The target is a bacterial TNT domain-containing protein, and the sequence used here may represent only one of its domains. The binder is a nanobody (VHH) of 112 residues. All structures, and every gain, loss or lack of change in binding, are computed rather than measured.

Target sequence: MKLPVGTLVDRYGYPGGTFVSPVGTPYPMRALPPGSNQKPYTIYKVLKPIDNVAASKIMPWFGEIGLGIQYELPKSVKSYIEAEHLEEVKIGNVKN

Starting binder sequence: EVQLVESGGGLVQAGGSLRLSCVASGITLKNNILAWYRQPPGNERDWVATIVRDLTDYADSVKGRFTVSRDNAKNTLYLQMNSLEPEDTATYYCWDKQNQIWGQGTLVTVSS

Computed backbone of the complex, before any changes:
């Protein structure tokens, strides 16, 4: 699928990763490895369309409910920032 | 006590409109990441829309038909739903990410 301009996604993790979710996805619905919510939490806005994105519902994993939407980008978040497809959205610190 | 309370659900004919409200108490919604989710009967809770600051985003299935908004003075999150379809039938929940809290839900039934 394609992520169109204006799409809002977030991530617990560093820009070298490829997985993002719709902004605000509840933490248990992400089914991330334990301790993932101690990594940086960052929101991104899509400035230019991102093609070939794999979208799925997350299976229950790591004792978490899952069932959130997950997007897997073909390249890292860092690559898309450098190519001006993604821009960080600044907000105050968000825990969880 | 901290809570979110949804209202505005009900029975509506296909093609109709409803406006949902989510009123917060014990917390302030200003500057929070707020979202609407919905759970169709017998199915999982699905993302509908998100608002953060002045930015909004929507699930593809509701784009152009639904509008999320926030009134900070009333501490209320809204979802305006237009051109309703039977597939929009669900219990609708509001979500505040910073406070990690759900509302109790409001049922929307769209008849053909």
């Amino acid at each position: 699928m394609k992520l169109p301009v204006g799409t809002l996604v977030d991530r617990y993790g560093y820009p070298g990763g490829t997985f993002v979710s719709p902004v605000g996805t509840p933490y248990p619905m992400r089914a991330l490895p334990p301790g993932s919510n101690q990594k940086p939490y960052t929101i991104y806005k899509v400035l230019k369309p991102i093609d070939n994105v794999a979208a799925s519902k997350i299976m229950p994993w790591f004792g978490e409910i899952g069932l959130g939407i997950q997007y897997e980008l073909p390249k890292s978040v860092k690559s898309y920032i450098e190519a001006e497809h993604l821009e960080e959205v600044k907000i105050g610190n968000v825990k969880n | 006590e901290v809570q979110l309370v949804e209202s505005g659900g009900g029975l509506v004919q296909a093609g109709g409109s409803l406006r949902l409200s989510c009123v917060a108490s014990g917390i302030t919604l200003k500057n929070n990441i707020l979202a609407w989710y919905r759970q169709p009967p017998g199915n999982e809770r699905d993302w509908v829309a998100t608002i953060v600051r002045d930015l909004t985003d929507y699930a593809d299935s509701v784009k152009g038909r639904f509008t999320v908004s926030r009134d900070n003075a009333k501490n209320t999150l809204y979802l305006q739903m237009n051109s309703l379809e039977p597939e929009d039938t669900a219990t609708y929940y509001c979500w505040d990410k910073q406070n990690q809290i759900w509302g109790q839900g409001t049922l929307v039934t769209v008849s053909s």

The site spans several strands and loops, with numbering sequential along each chain rather than by an antibody scheme. A target loop running from P22 to P26 meets the binder's framework residues Y37, W47 and W102, along with T50 in CDR2 and W95 in CDR3. Binder I33 in CDR1 rests against target V23, Y41, I43 and I91, while CDR2 also covers target T7, L8 and V89. CDR3 reaches target Y12 and the C-terminal tail, V94 to N96. All mutations are in the binder, and each design is compared with the reference, the best design so far, which is initially the starting sequence.

Adding T50R to the binder should make binding much weaker. The original threonine lies against target V23 and hydrogen bonds to its backbone, whereas the arginine variant yields no reliable model of the complex. A long, charged side chain is probably too large for this close approach to the target loop.

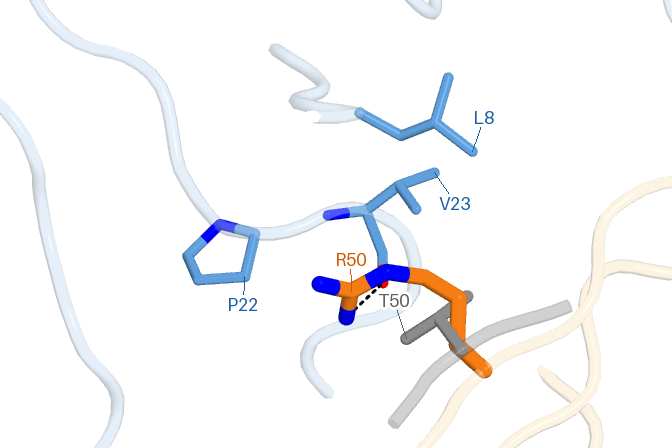
T50R is shown near target L8, P22 and V23, with the old side chain in gray, the new one in orange and target residues in blue. These views use one predicted model apiece and draw its polar contacts as dashes; the text counts only contacts that most of the models share.

Consider L55P with T56I, a pair predicted to worsen binding greatly. Binder L55 makes hydrophobic contact with target L8 and V89, while T56 only grazes target G6 and L8. The variant cannot be placed on the target with confidence. Proline may both remove the leucine's packing and distort CDR2, although the effects of the two mutations cannot be separated.

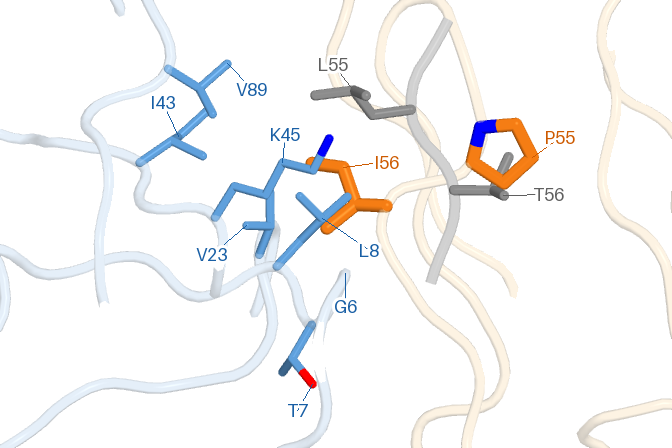
L55P and T56I are laid onto the earlier design's pose near target G6, T7, L8 and V89.

Versus the reference, a design carrying D57S and K97R is predicted to bind better. Binder S57 keeps the aspartate's hydrogen bond to the backbone of target L8 and removes a negative charge beside that hydrophobic residue. Binder R97 retains the lysine's hydrogen bonds to target Y12 and the N96 backbone, adds the K95 backbone, and no longer sits close to the like-charged target R30. Elsewhere, binder V52 settles against target L8 and V23, while binder Q100 loses its hold on target N96. Arginine's broad, hydrogen-donating head plausibly suits the exposed backbone of the tail, but either mutation could account for the gain. Both are carried into the new reference.

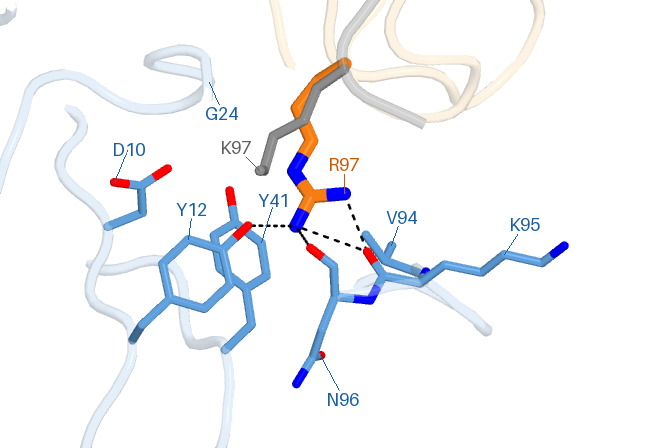
K97R is shown with target Y12, G24, Y41, K95 and N96.

V52S combined with S57P is predicted to be strongly unfavorable for binding. In the reference, binder V52 contacts target L8 and V23, and binder S57 hydrogen bonds to the target L8 backbone. No dependable pose emerges for the variant. Serine puts a polar group against a hydrophobic surface, and proline lacks both a hydroxyl and a backbone NH, so either could be responsible.

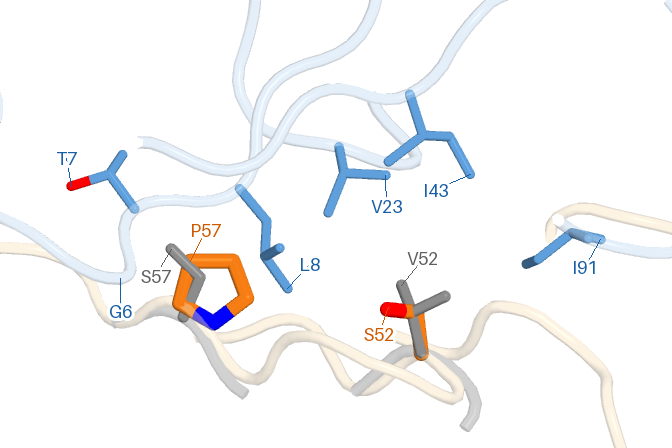
V52S and S57P are laid onto the earlier design's pose near target T7, L8, V23 and I91.

Following R53L, the binder is expected to bind the target less tightly. Leucine preserves the arginine's contact with target I91, but the hydrogen bond to the backbone of target K90 disappears. Binder V52 also loses target L8, and binder R97 loses its bond to the target N96 backbone; a new contact between binder L55 and target K45 does not make up for these. Position 53 appears to need a polar tip as well as a hydrophobic stem.

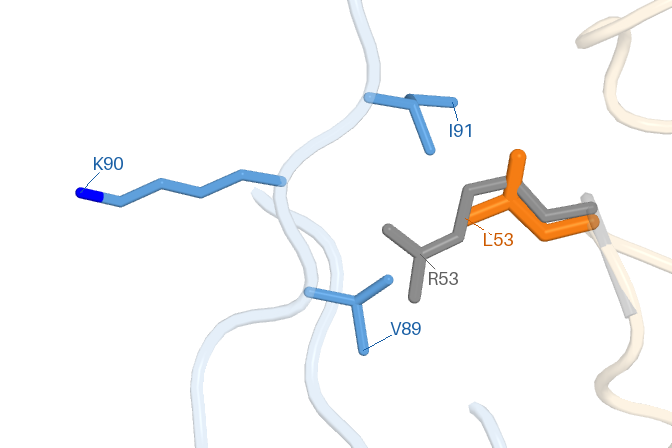
R53L is shown beside target V89, K90 and I91.

In terms of predicted binding, L55M with R97K makes the binder inferior to the reference. Methionine touches the same target residues as leucine, L8 and V89. Lysine keeps the hydrogen bond to target Y12, but loses those to the backbone of target K95 and N96 and again lies near the positive target R30. The contacts point toward position 97, in agreement with the earlier exchange of lysine for arginine, although a cost from methionine is not excluded.

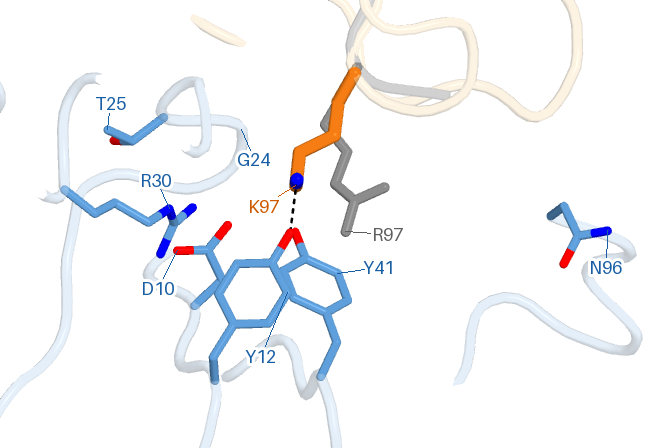
R97K is shown with target Y12, G24, R30, Y41 and N96.

Adding S57G and R97F should make binding far weaker. Glycine gives up the hydrogen bond to target L8 and scarcely reaches that residue. Phenylalanine lies against target Y12, G24, T25, Y41 and V94, but cannot reproduce the arginine's hydrogen bonds to target Y12 and the tail. Binder E44 gains a salt bridge to target K57, while binder V52 loses contact with target L8. The added ring packing seems a poor exchange for the polar interactions lost at the two mutated positions.

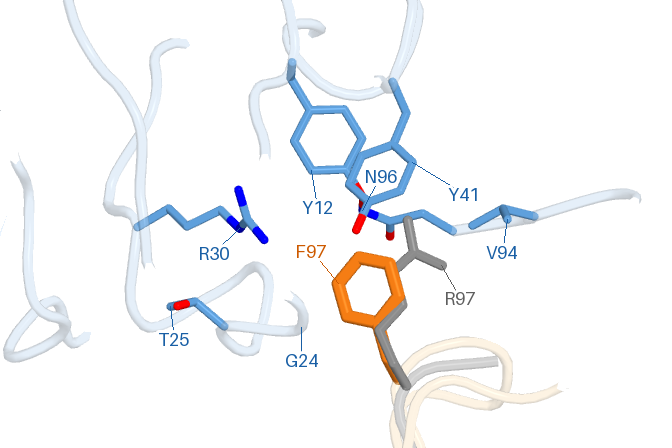
R97F is shown among target Y12, G24, T25, Y41 and V94.

Consider R53V together with R97N, which the prediction finds much worse for binding. These mutations remove the arginines that reach the backbone of target K90 and of target K95 and N96, and the complex is no longer modelled with confidence. Valine has no side-chain donor, and asparagine is probably too short to span the distance from target Y12 to the tail. Their individual costs remain unknown.

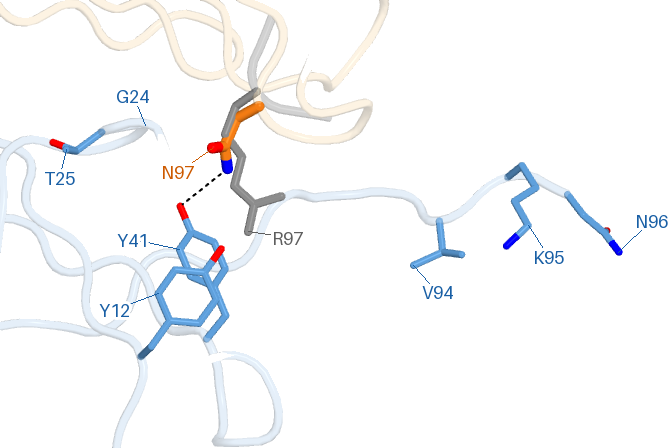
R97N is shown near target Y12, Y41, K95 and N96.

Versus the reference, the design with L55Q and S57N is computed to bind far worse. The binder shifts on the target: its Q55 takes over the hydrogen bond to the target L8 backbone and leaves target V89, while its N57 bonds to the target V23 backbone. Binder W47 moves onto target P26 and M29, which binder Y37 vacates, and binder I33 loses target I43. The new amides find partners, but apparently at the expense of the original hydrophobic fit.

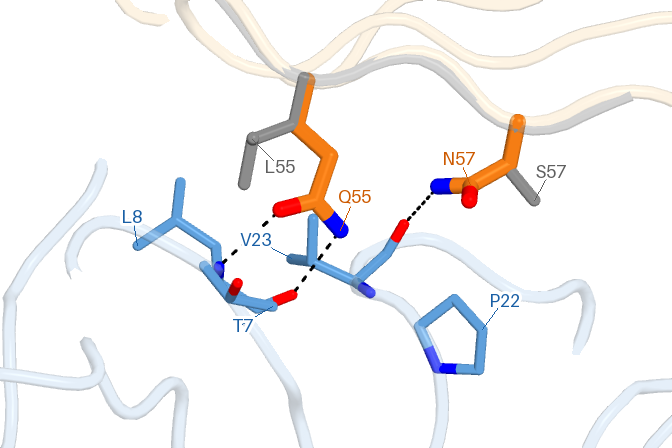
L55Q and S57N are shown near target T7, L8, P22 and V23, with the old binder laid onto the new pose.

I33V paired with T56Y is predicted to be highly unfavorable for binding. Binder I33 touches target V23, Y41, I43 and I91, of which the shorter valine retains only V23. Tyrosine at 56, like the threonine before it, makes only glancing contact with target G6 and L8. An underfilled hydrophobic patch at position 33 is the more visible explanation, but the tyrosine may also contribute.

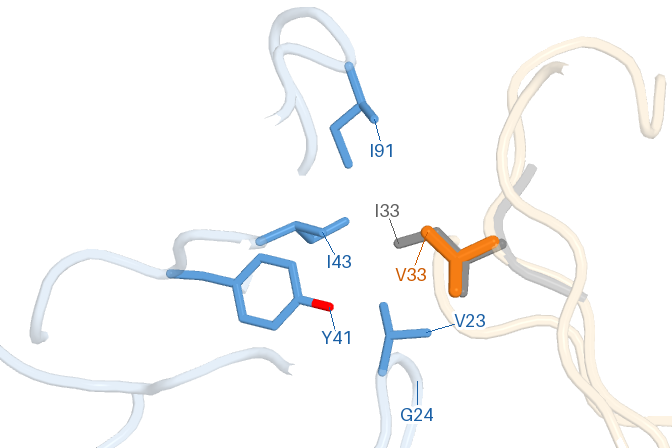
I33V is shown against target V23, Y41, I43 and I91.

Following S57Y, the binder is expected to hold the target much less tightly. The ring reaches target T7 and P22 and hydrogen bonds to target Y71, but the serine's packing and backbone hydrogen bond with target L8 are gone. Binder L55 also loses target V89, and binder R97 loses its bond to target N96 while gaining contact with target V94. The result suggests that staying close to target L8 matters more than reaching new partners.

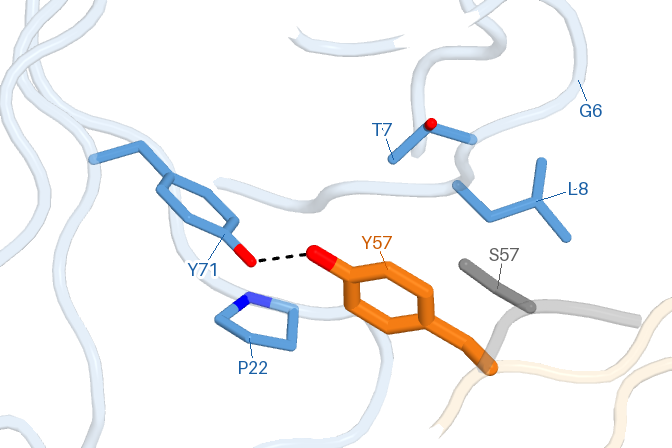
S57Y is shown with target T7, L8, P22 and Y71.

In terms of binding the target, T50S makes the binder superior to the reference in the prediction. Serine, like threonine, lies against target V23 and hydrogen bonds to its backbone, so the contacts do not explain the gain. Removing a methyl group may ease a tight fit, which would also agree with the poor result for arginine here. T50S joins D57S and K97R in the reference.

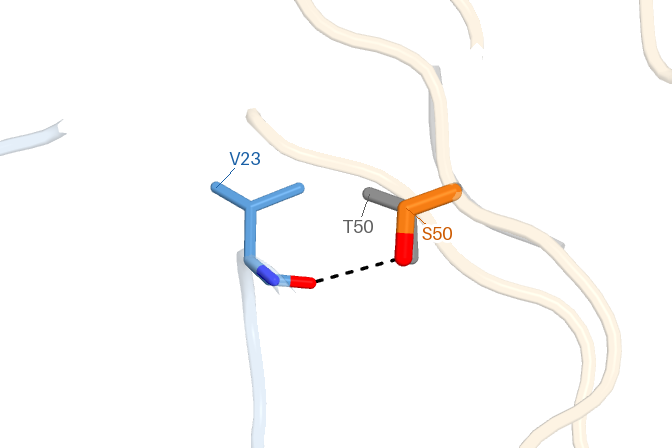
T50S is shown beside target V23.

Adding S57Q and R97F to this reference should weaken binding greatly. Glutamine keeps the contacts that serine now makes, touching target T7 and L8 and bonding to the L8 backbone. Phenylalanine again packs among target Y12, G24, T25 and Y41 without the hydrogen bonds to target Y12 and K95, and the salt bridge from binder E44 to target K57 reappears. A large loss with the position 57 contacts intact makes R97F the likelier cause, though it is not tested alone.

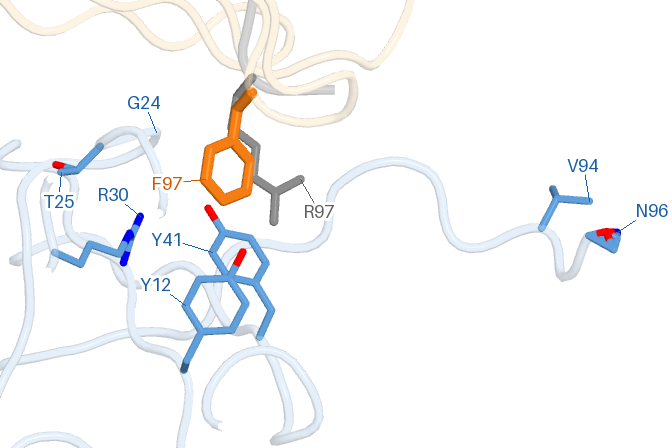
R97F is shown with target Y12, G24, T25 and Y41.

Consider Q98E with Q100R, which is predicted to improve binding. Binder Q100 only brushes target N96, whereas R100 hydrogen bonds to the backbone of target K95 and N96. Binder E98 largely gives up the glutamine's contact with target V94, and binder R97 gains a hydrogen bond to target Y41. A firmer grip on the tail is a plausible explanation, although the glutamate may also help by balancing nearby positive charge. Both mutations enter the reference.

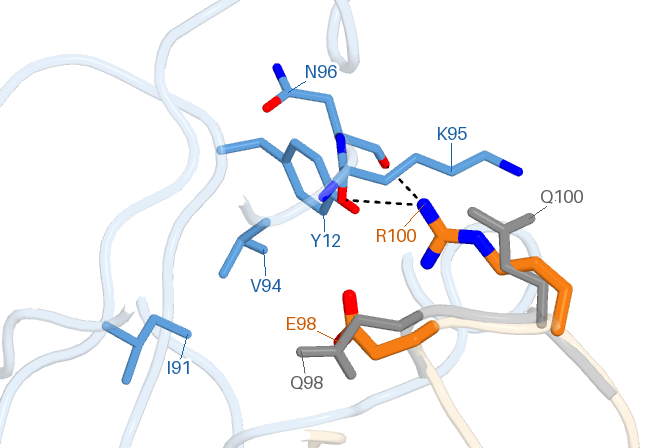
Q98E and Q100R are shown near target V94, K95 and N96.

Versus the reference, I33P is modelled to bind worse. Proline retains target V23 and I91 but no longer reaches target Y41 or I43. In CDR3, binder E98 picks up a hydrogen bond to the target K95 backbone as binder R100 loses its own. Together with the valine design, this suggests that the patch needs the full reach of isoleucine.

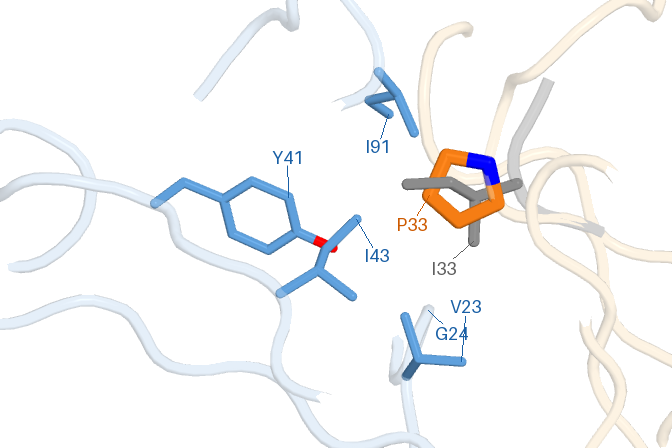
I33P is shown against target V23, Y41, I43 and I91.

L55Y combined with W95V is predicted to be very unfavorable for binding. In the reference, binder L55 fits against target L8 and V89, while binder W95 covers target P26 and hydrogen bonds to the backbone of target G24. The variant has no trustworthy pose. Tyrosine may crowd the leucine's site, and valine has neither the broad surface nor the ring NH of tryptophan, so both mutations are suspect.

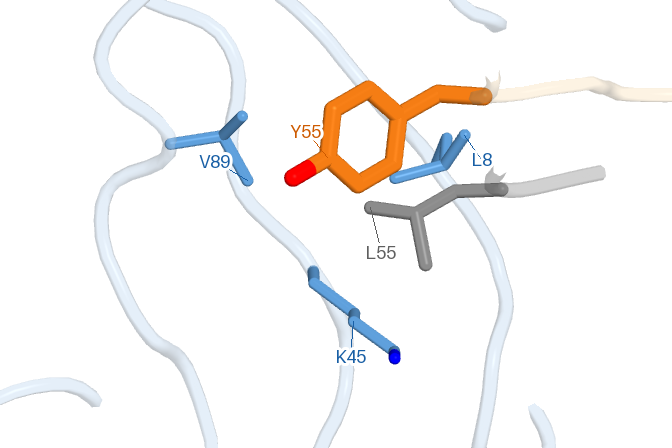
L55Y is shown near target L8, K45 and V89.

Following V52A, the binder is expected to bind about as tightly as the reference. Alanine loses the valine's contact with target V23 and only skims target L8 and I91. Binder I33 loses target Y41 and I91, and binder R53 also loses I91, while binder E98 gains a hydrogen bond to the target K95 backbone. The contacts do not readily explain why these losses cost so little. The reference keeps V52.

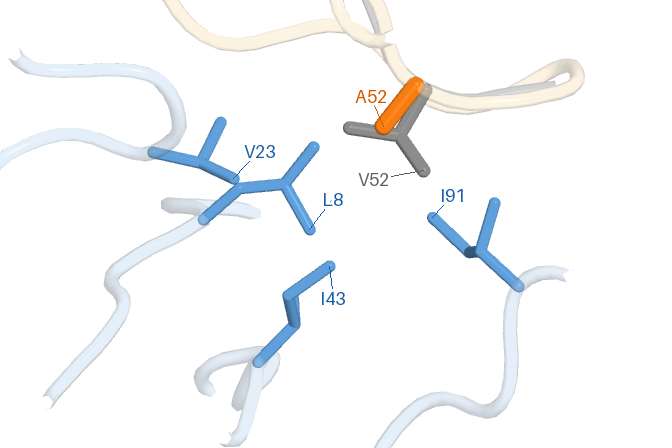
V52A is shown near target L8, V23, I43 and I91.

In terms of predicted binding, V52W leaves the binder far inferior to the reference. The valine sits against target V23, and with tryptophan in its place no convincing complex is obtained. Since alanine is tolerated, the likely problem is too little room for a large ring between the binder and the target's hydrophobic surface.

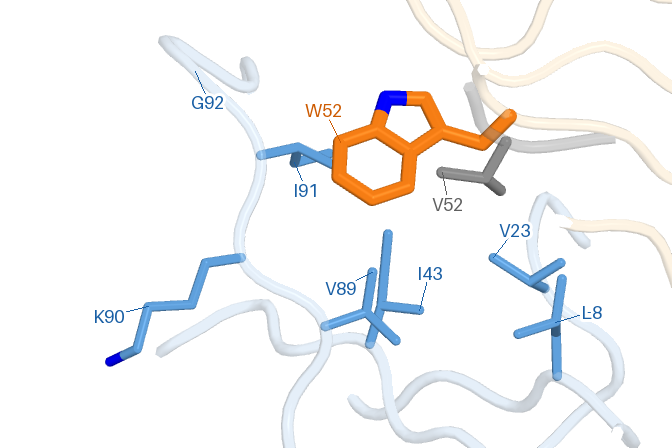
V52W is laid onto the earlier design's pose near target L8, V23, I43, V89 and I91.

The best design overall carries T50S, D57S, K97R, Q98E and Q100R. It is predicted to bind far better than the starting nanobody, and its interface is modelled with confidence.

Final binder sequence: EVQLVESGGGLVQAGGSLRLSCVASGITLKNNILAWYRQPPGNERDWVASIVRDLTSYADSVKGRFTVSRDNAKNTLYLQMNSLEPEDTATYYCWDRENRIWGQGTLVTVSS

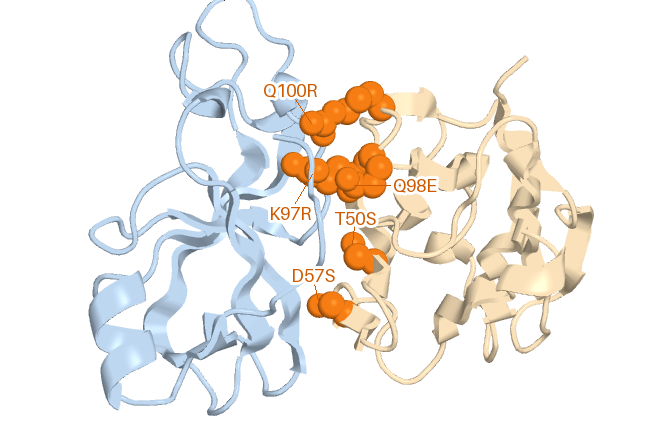
The whole final complex is shown with the target in pale blue, the binder in pale orange and the side chains that differ from the start as orange spheres.

Against this target, the predictions favor a closely fitted hydrophobic center bordered by hydrogen bonds to the target backbone. Binder position 33 is best served by isoleucine, spanning target V23, Y41, I43 and I91, and position 55 by leucine against target L8 and V89. Position 52 accepts valine or alanine. Serine is favored at 50, beside target V23, and is retained at 57, where it bonds to the backbone of target L8. Arginine is favored at 53 for the target K90 backbone, and at 97 and 100 for target Y12, Y41 and the tail, although the evidence for 57, 97 and 100 rests largely on paired mutations.

Binder Y37, W47, W95 and W102 cover the target's P22 to P26 loop, and binder D46 pairs with target K57. These persist in the best design, but none is tested individually. The predictions argue against bulky side chains at 50, 52 and 57, against shortening 33, and against trading the hydrogen bonds at 53 or 97 for hydrophobic contact alone. Both designs with a new proline in CDR2 also fare poorly.